Designing a nanobody against FliK

A proline sits in a loop of the target, the flagellar hook-length control protein FliK from Bacillales, surrounded by mostly small side chains and accessible backbone. What should a nanobody place against such a surface? All the structures and binding outcomes here come from computational prediction, and none is measured.

Target sequence: MNGVTGATGLSGVTGATGLNGVTGATGLNGATGATGVNGVTGATGVNGVTGATGLNGVTGATGTSATSNSMYASNTSGATIVVLLGGTSVALPNNQILDGFTVDGSNTTFTVPVSGLYYVTYNLNTTASLLSNTRVLLNGSTQIPGSVLSPALAVTQFNNSFMVNLTAGNTLQLQFFGVVGTVVIVGGGATGAAFNIIRLS

Starting nanobody: EVQLVESGGGLVQAGGSLRLSCVASGIESDDQELAWYRQPPGNERDWVATIEGQPISLADSVKGRFTVSRDNAKNTLYLQMNSLEPEDTATYYCWDGNRDIWGQGTLVTVSS

Modelled complex:
Amino acid sequence: MNGVTGATGLSGVTGATGLNGVTGATGLNGATGATGVNGVTGATGVNGVTGATGLNGVTGATGTSATSNSMYASNTSGATIVVLLGGTSVALPNNQILDGFTVDGSNTTFTVPVSGLYYVTYNLNTTASLLSNTRVLLNGSTQIPGSVLSPALAVTQFNNSFMVNLTAGNTLQLQFFGVVGTVVIVGGGATGAAFNIIRLS
Amino acid sequence: EVQLVESGGGLVQAGGSLRLSCVASGIESDDQELAWYRQPPGNERDWVATIEGQPISLADSVKGRFTVSRDNAKNTLYLQMNSLEPEDTATYYCWDGNRDIWGQGTLVTVSS
């Protein structure tokens, strides 16, 4: 009878201040549990149990901003955007800050590098009043709930903010939709479009 | 400070396998947000995989062929690449998401 107890999992602890994150205490020590049973003796497994070692907490970030893995991109050049029936994504080629995010060659599609909760804002500014909807698409096809803006009257400014849980590898695109036609966003060094995706956790 | 050095790149025939390593100085066992990226010749850098402690996320183009692992005792992140195709040809980079630090890259060439 050779019960072997497996190891106990250790718990993790996370610090908030700098490198002083604390590793949590863990459940510990597996014991050894194995069963050798032979015929006559019914056995008792002894024991077992174990946790796999518990996992340490994530070390708290050093006391600088905790918004690593965030992005900003804008369009300050201006653009004429032909909006198609299924929507048209806005290119954001200017002033990009892509902390782990990647962007495609057309500057419309941004890939999330790390799973987490994100605070997302967007701004669009057109040169003439426009009755259109705006949204953020997830993975090319799914509009993110809360990202949709549907003005009741023609406006020149489209602003929205929302939070969303994202998984590493998800993609995001900012779009005009719900109208077919031509949209001109502000340029000449002024912001015609801005897109922020800021990781909160 | 944290420095990342990739290795293991080289020339391999389609269908083959390679294992890339990223050795890090200064990464602690609780530094959980590490990733692999690749940049095909003449193209933009693409995300390949992220390890966040236990969860591993992989780009759709590599699911089922690539895996990611980490050896905390050696401060090393691994990318195991199987069933390689010519479109996997790229310079592969290791990234520390906590600090936004990149390695120098290791070239993988997959011949047909």

Numbering runs sequentially along each chain, not by an antibody scheme. The proline is target Pro113, followed by Val114 and Ser115. The binder meets this stretch with all three of its variable loops, CDR1 to CDR3. From the framework, binder Tyr37 hydrogen-bonds to the backbone of target Gly100 and touches Thr102, while binder Trp47 covers target Thr111, Ala168 and Gly169. Each mutant is built on the running best, initially the starting nanobody, and compared with it.

1. Problem: Judge W95Q+G97Y: does binding drop? Solution: Yes, predicted binding drops sharply, and no reliable complex emerges. In CDR3, binder Trp95 lies across target Gly100, Pro113 and Val114, and Gly97 hydrogen-bonds through its backbone to target Asn69. Glutamine offers less nonpolar surface and tyrosine may crowd the loop, so either could be responsible.

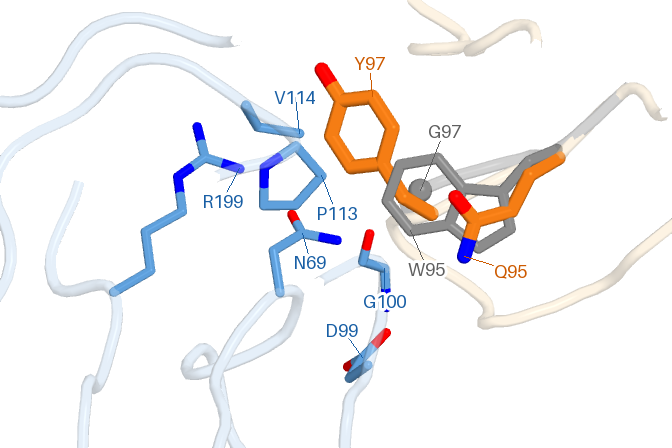
W95Q+G97Y overlaid on the earlier pose near target Asn69 and Pro113, with old side chains gray, new ones orange and target residues blue. Each close-up shows one of several predicted models, with close polar atoms joined by dashes; the discussion ignores those that don't recur across predictions.

2. Problem: Is D30S+E52D+Q54D+G97H an upgrade? Solution: No, a large predicted downgrade, with no dependable pose. Binder Asp30 and Gln54 have no steady contacts to lose. Glu52, in CDR2, touches target Val114 and hydrogen-bonds to both the backbone and side chain of Ser115. The shorter aspartate may not reach, and histidine may crowd position 97.

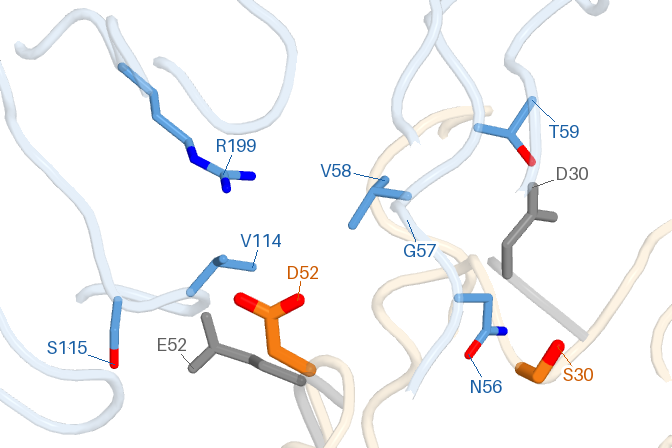
E52D and D30S overlaid on the earlier pose, with target Asn56, Val114 and Ser115.

3. Problem: Can we order S29L+W95R+G97N+R99W without worrying about losing binding? Solution: No, binding likely falls a long way, and the binder's placement becomes uncertain. Its Ser29 and Arg99 make no lasting contact, so suspicion rests on CDR3 positions 95 and 97. Arginine would bring charge onto the nonpolar patch that Trp95 covers.

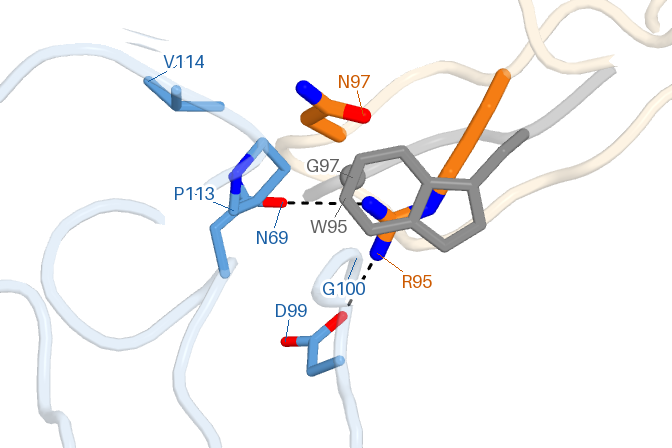
W95R and G97N beside target Asn69, Gly100, Pro113 and Val114.

4. Problem: Does S29W weaken or strengthen the association? Solution: Neither, by prediction. This CDR1 position makes no steady contact as serine or as tryptophan, so the large ring apparently has nothing to grip. We keep serine.

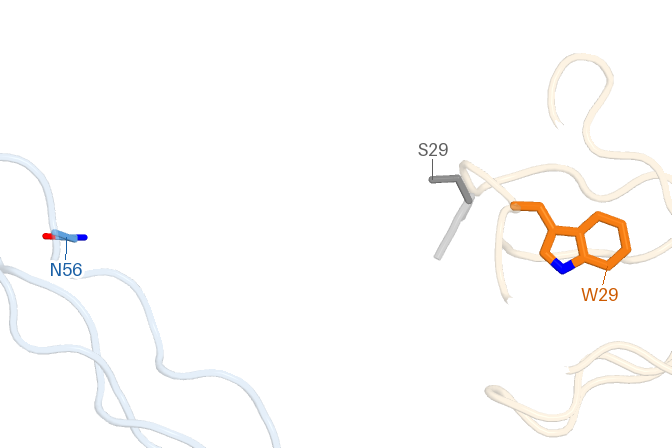
S29W with target Asn56.

5. Problem: Imagine a binder differing from the running best only by E33Y+T50Y. How would its affinity compare? Solution: Predicted affinity is much lower, with no convincing pose. Binder Glu33 touches target Val114 and forms a salt bridge with Arg199. Binder Thr50 hydrogen-bonds to the backbone of target Pro113 and rests against Ala168. Two bulky rings may simply not fit here.

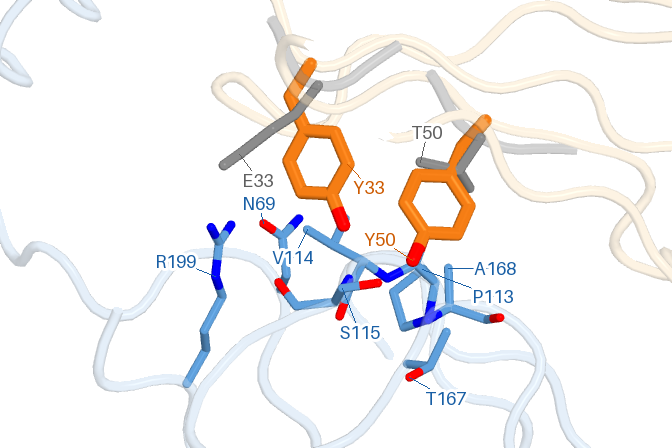
T50Y+E33Y overlaid on the earlier pose, with target Pro113, Val114, Ala168 and Arg199.

6. Problem: If E33P were built, would it beat the running best? Solution: Most likely yes, by a wide predicted margin. Binder Pro33 keeps the contact with target Val114 and gives up the salt bridge to Arg199, which is evidently dispensable. A compact nonpolar ring plausibly suits valine better than a carboxylate does, and it may also stiffen CDR1. This becomes the running best.

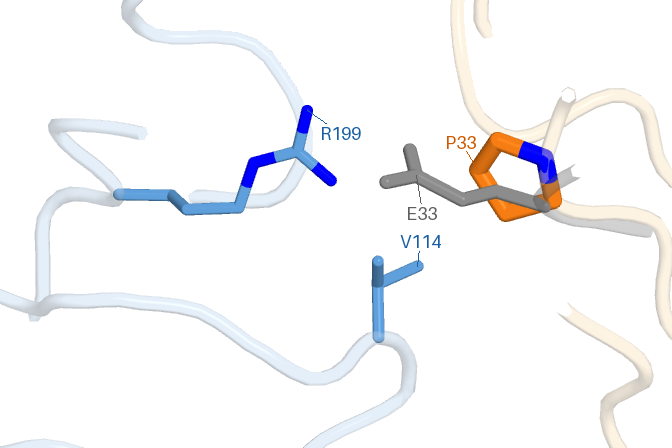
E33P near target Val114 and Arg199, with the old binder laid onto the new pose.

7. Problem: Judge P33L+E52Y+S57T+G97R: does binding drop? Solution: Yes, steeply in the prediction, leaving no trustworthy pose. All four binder positions normally touch the target: Pro33 at Val114, Glu52 at Val114 and Ser115, Ser57 at Ala168, and Gly97 at Asn69. Every replacement is larger, so crowding is plausible, but we cannot say where.

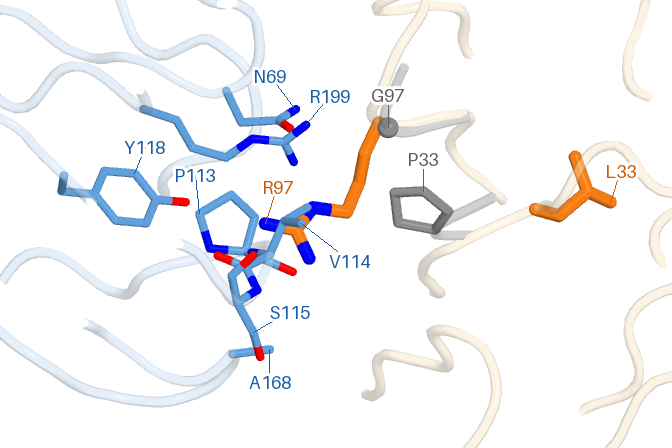
G97R and P33L overlaid on the earlier pose, with target Asn69, Val114 and Arg199.

8. Problem: Is E52A+S57Y+N98D+D100Y an upgrade? Solution: No, a severe predicted downgrade, and the complex is left undefined. Alanine cannot make binder Glu52's side-chain hydrogen bonds. In CDR3, Asn98 touches target Thr64 and bonds through backbone to Ser68, while Asp100 lies against target Asp99. Tyrosine removes that pairing of like charges, but any benefit is hidden among the other mutations.

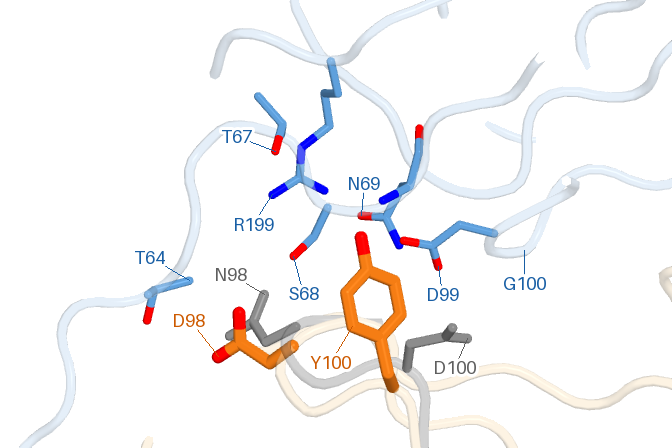
D100Y and N98D overlaid on the earlier pose, with target Thr64, Ser68 and Asp99.

9. Problem: Can we order S57V without worrying about losing binding? Solution: No, binding is expected to fall greatly. Binder Val57 touches target Ala168 just as serine does, yet binder Asp100 loses its contact with target Asp99 across the site. Perhaps branching next to the backbone disturbs CDR2 and shifts the binder, though the contacts do little to explain so large a loss.

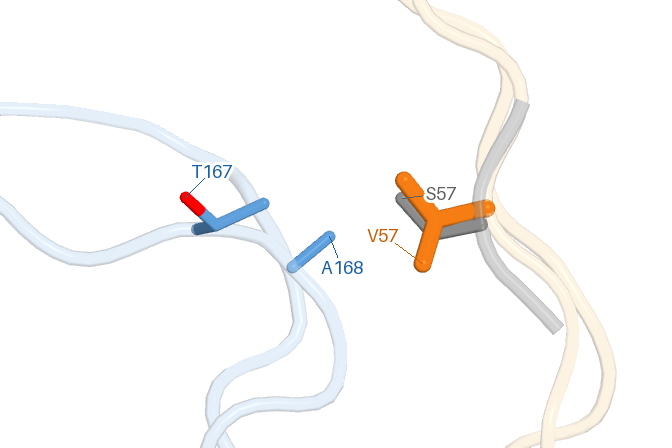
S57V beside target Thr167 and Ala168.

10. Problem: Does L34M+R99S weaken or strengthen the association? Solution: It strengthens the predicted association. Neither binder position, 34 in CDR1 or 99 in CDR3, steadily touches the target before or after, so contacts do not explain the gain. An effect on the binder's own shape is possible. Both mutations join the running best.

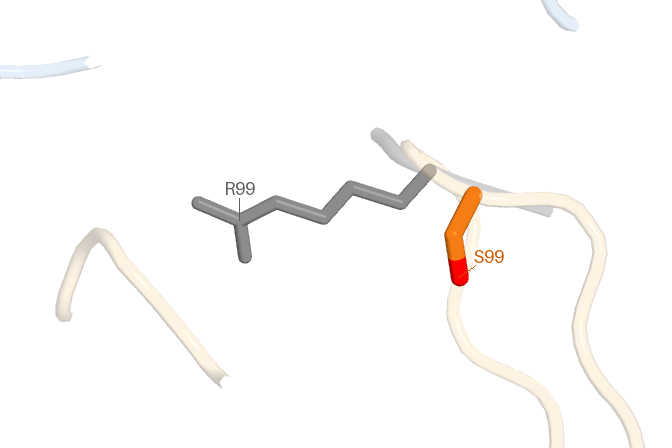
R99S, with no target residue close enough to be drawn.

11. Problem: Imagine changing only E28Q+N98E. How would affinity compare? Solution: Predicted affinity is roughly unchanged. Binder position 28 loses a faint contact with target Thr62. Position 98, which now only grazes target Thr64 and Ser68, settles against Thr64 as glutamate. These look like minor exchanges at the rim, and neither is kept.

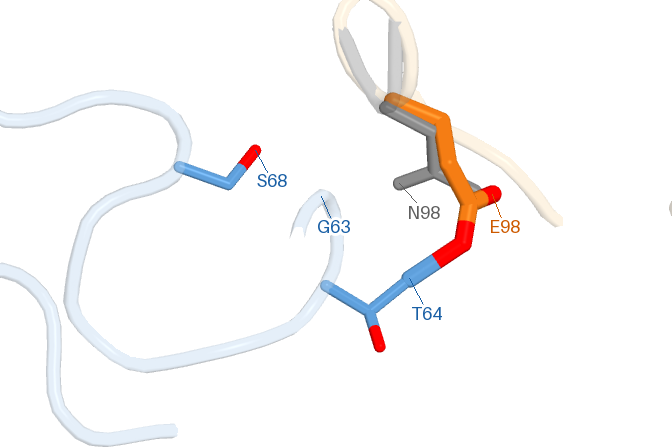
N98E near target Gly63, Thr64 and Ser68.

12. Problem: If E28D+T50M+N98T+D100E were built, would it beat the running best? Solution: Probably not; it falls far short in the prediction and finds no settled pose. Binder positions 28 and 98 make only glancing contacts, and position 100 keeps its charge. T50M is the leading suspect, since methionine is longer and lacks a hydroxyl to offer the backbone of target Pro113.

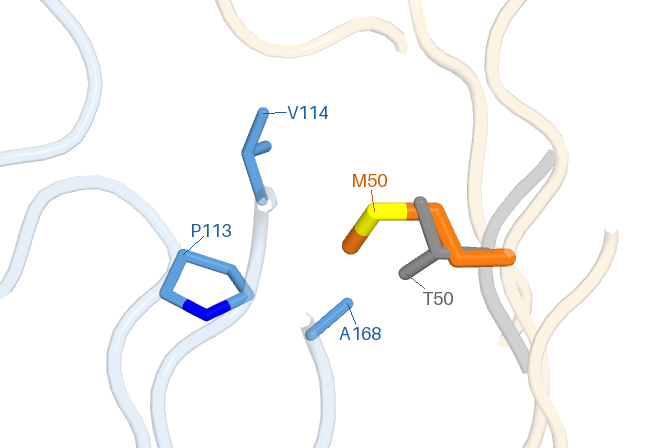
T50M overlaid on the earlier pose, with target Pro113, Val114 and Ala168.

13. Problem: Judge E28T+P33E+E52K+G97M: does binding drop? Solution: Yes, predicted binding drops heavily, with no credible docking. Beyond the rim change at 28, this mutant undoes the helpful proline beside target Val114, reverses the charge facing Ser115 and adds a long side chain near Asn69. Any of those could hurt.

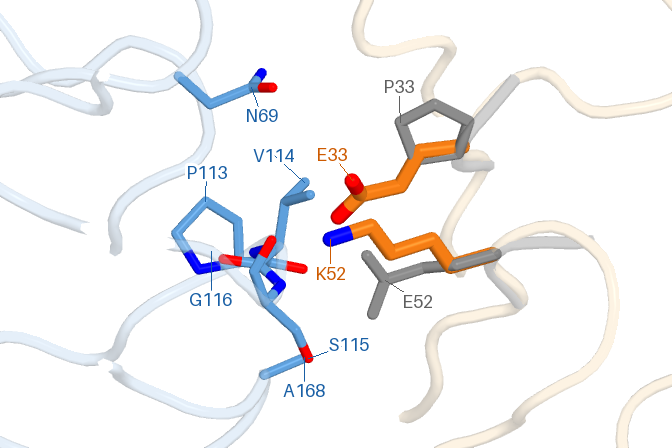
E52K and P33E overlaid on the earlier pose, with target Asn69, Val114 and Ser115.

14. Problem: Is W95F+D100E an upgrade? Solution: No, a major predicted downgrade, without a reliable pose. Both mutations look conservative, but binder Trp95 by now spans target Asn69, Gly100, Pro113 and Val114. Phenylalanine's single ring probably cannot cover that breadth. Lengthening the acid beside target Asp99 seems the milder change, though the two are not separated here.

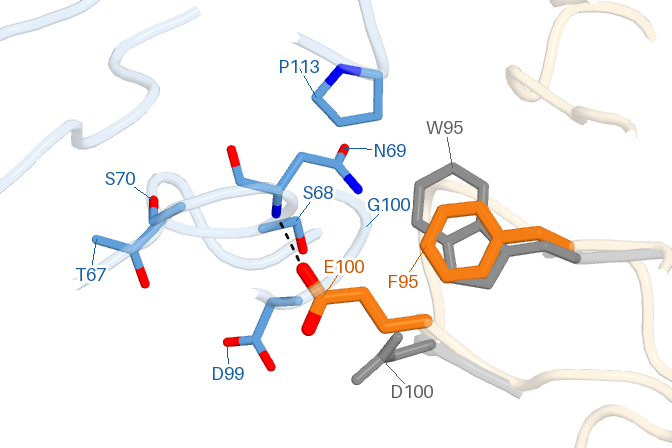
W95F+D100E near target Ser68, Asn69, Asp99 and Pro113.

15. Problem: Can we order T50L+E52I+S57D+N98K without worrying about losing binding? Solution: No, binding is expected to fall drastically, and no clear pose remains. Leucine and isoleucine strip CDR2 of the polar groups that bond to target Pro113 and Ser115, and aspartate puts charge beside Ala168. These seem likelier causes than lysine at the rim.

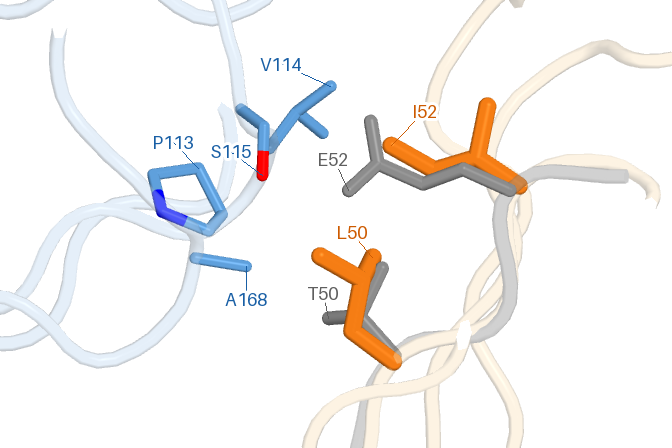
E52I and T50L overlaid on the earlier pose, with target Pro113, Val114, Ser115 and Ala168.

16. Problem: Does E52K weaken or strengthen the association? Solution: It greatly weakens the predicted association, and this mutation alone is enough to leave the pose unresolved. Binder Glu52 can accept hydrogen bonds from the backbone and hydroxyl of target Ser115, whereas lysine's amine only donates. A need for a well-placed acceptor would also fit the mutants carrying aspartate, tyrosine, alanine or isoleucine here.

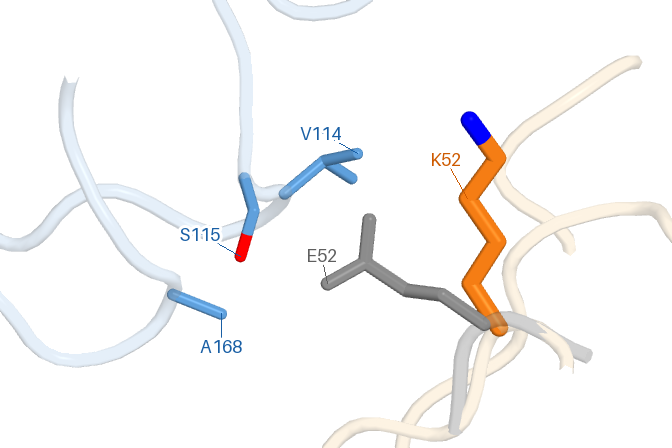
E52K overlaid on the earlier pose, with target Val114, Ser115 and Ala168.

17. Problem: Imagine changing only S57F+G97A+N98S+D100E. How would affinity compare? Solution: Predicted affinity is higher. Binder Phe57 rests on target Ala168, Ala97 preserves the backbone bond to Asn69, and Ser98 brushes Ser68. Binder Glu100 gains a hydrogen bond to target Ser68, presumably through its extra reach, while still lying near the like-charged Asp99. Binder Glu52 loses its contact with target Val114. No single mutation can claim the gain, and all four enter the running best.

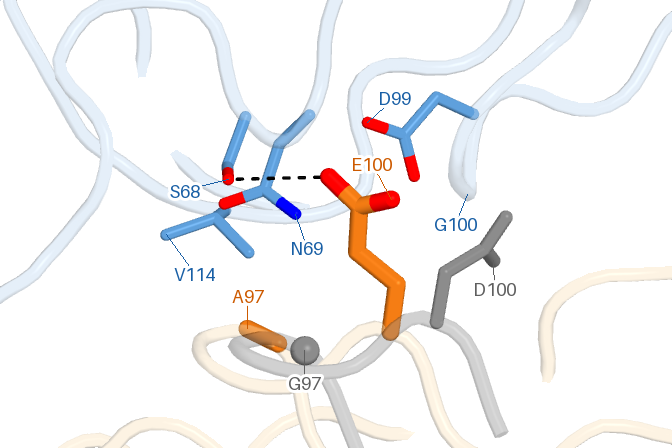
D100E and G97A near target Ser68, Asn69 and Asp99.

18. Problem: If E28Y+F57Y+W95Q+S98Q were built, would it beat the running best? Solution: Probably not; it is predicted to fall far short. Binder Tyr57 still meets target Ala168, Gln98 picks up Thr64, and Tyr28 loses only faint contacts with Ala61 and Thr62. Gln95, however, keeps none of tryptophan's contacts with target Asn69, Gly100, Pro113 and Val114, making it the likeliest cause.

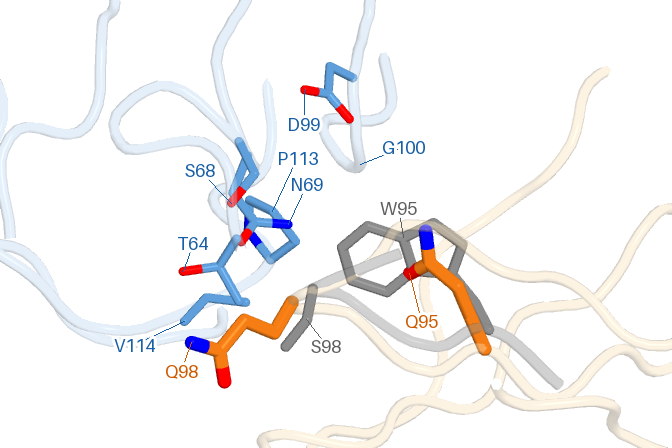
W95Q and S98Q near target Thr64, Asn69, Gly100 and Pro113.

The overall best is mutant 17, which carries E33P+L34M+S57F+G97A+N98S+R99S+D100E. It is predicted to bind far better than the starting nanobody, with a confidently modelled interface.

Final nanobody: EVQLVESGGGLVQAGGSLRLSCVASGIESDDQPMAWYRQPPGNERDWVATIEGQPIFLADSVKGRFTVSRDNAKNTLYLQMNSLEPEDTATYYCWDASSEIWGQGTLVTVSS

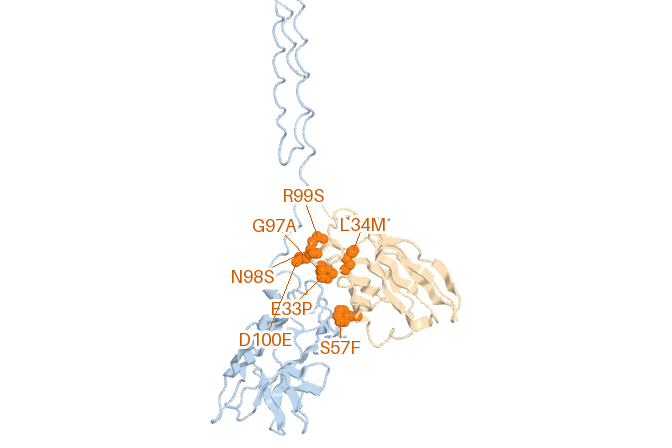
The whole final complex, with the target pale blue, the binder pale orange and side chains that differ from the start as orange spheres.

So what does this target want? The predictions favor a broad tryptophan at binder position 95 over target Gly100, Pro113 and Val114, with proline at 33 beside Val114 in preference to a salt bridge. They favor Thr50 and Glu52 for hydrogen bonds to the target's Pro113 backbone and Ser115. Framework Tyr37 and Trp47 contribute further contacts, though neither is varied here.

Around that core, the favored design has a small residue at binder position 97 for close backbone approach to target Asn69, phenylalanine at 57 against Ala168, and glutamate at 100 reaching Ser68. These preferences, like Met34 and Ser99, rest on combined mutations.

The predictions argue most directly against lysine at 52 and valine at 57. Every mutant that replaces Trp95 or Thr50, or puts anything larger than alanine at 97, also fares poorly, though always alongside other changes. Extra bulk at 29, away from steady contact with the target, brings no predicted benefit.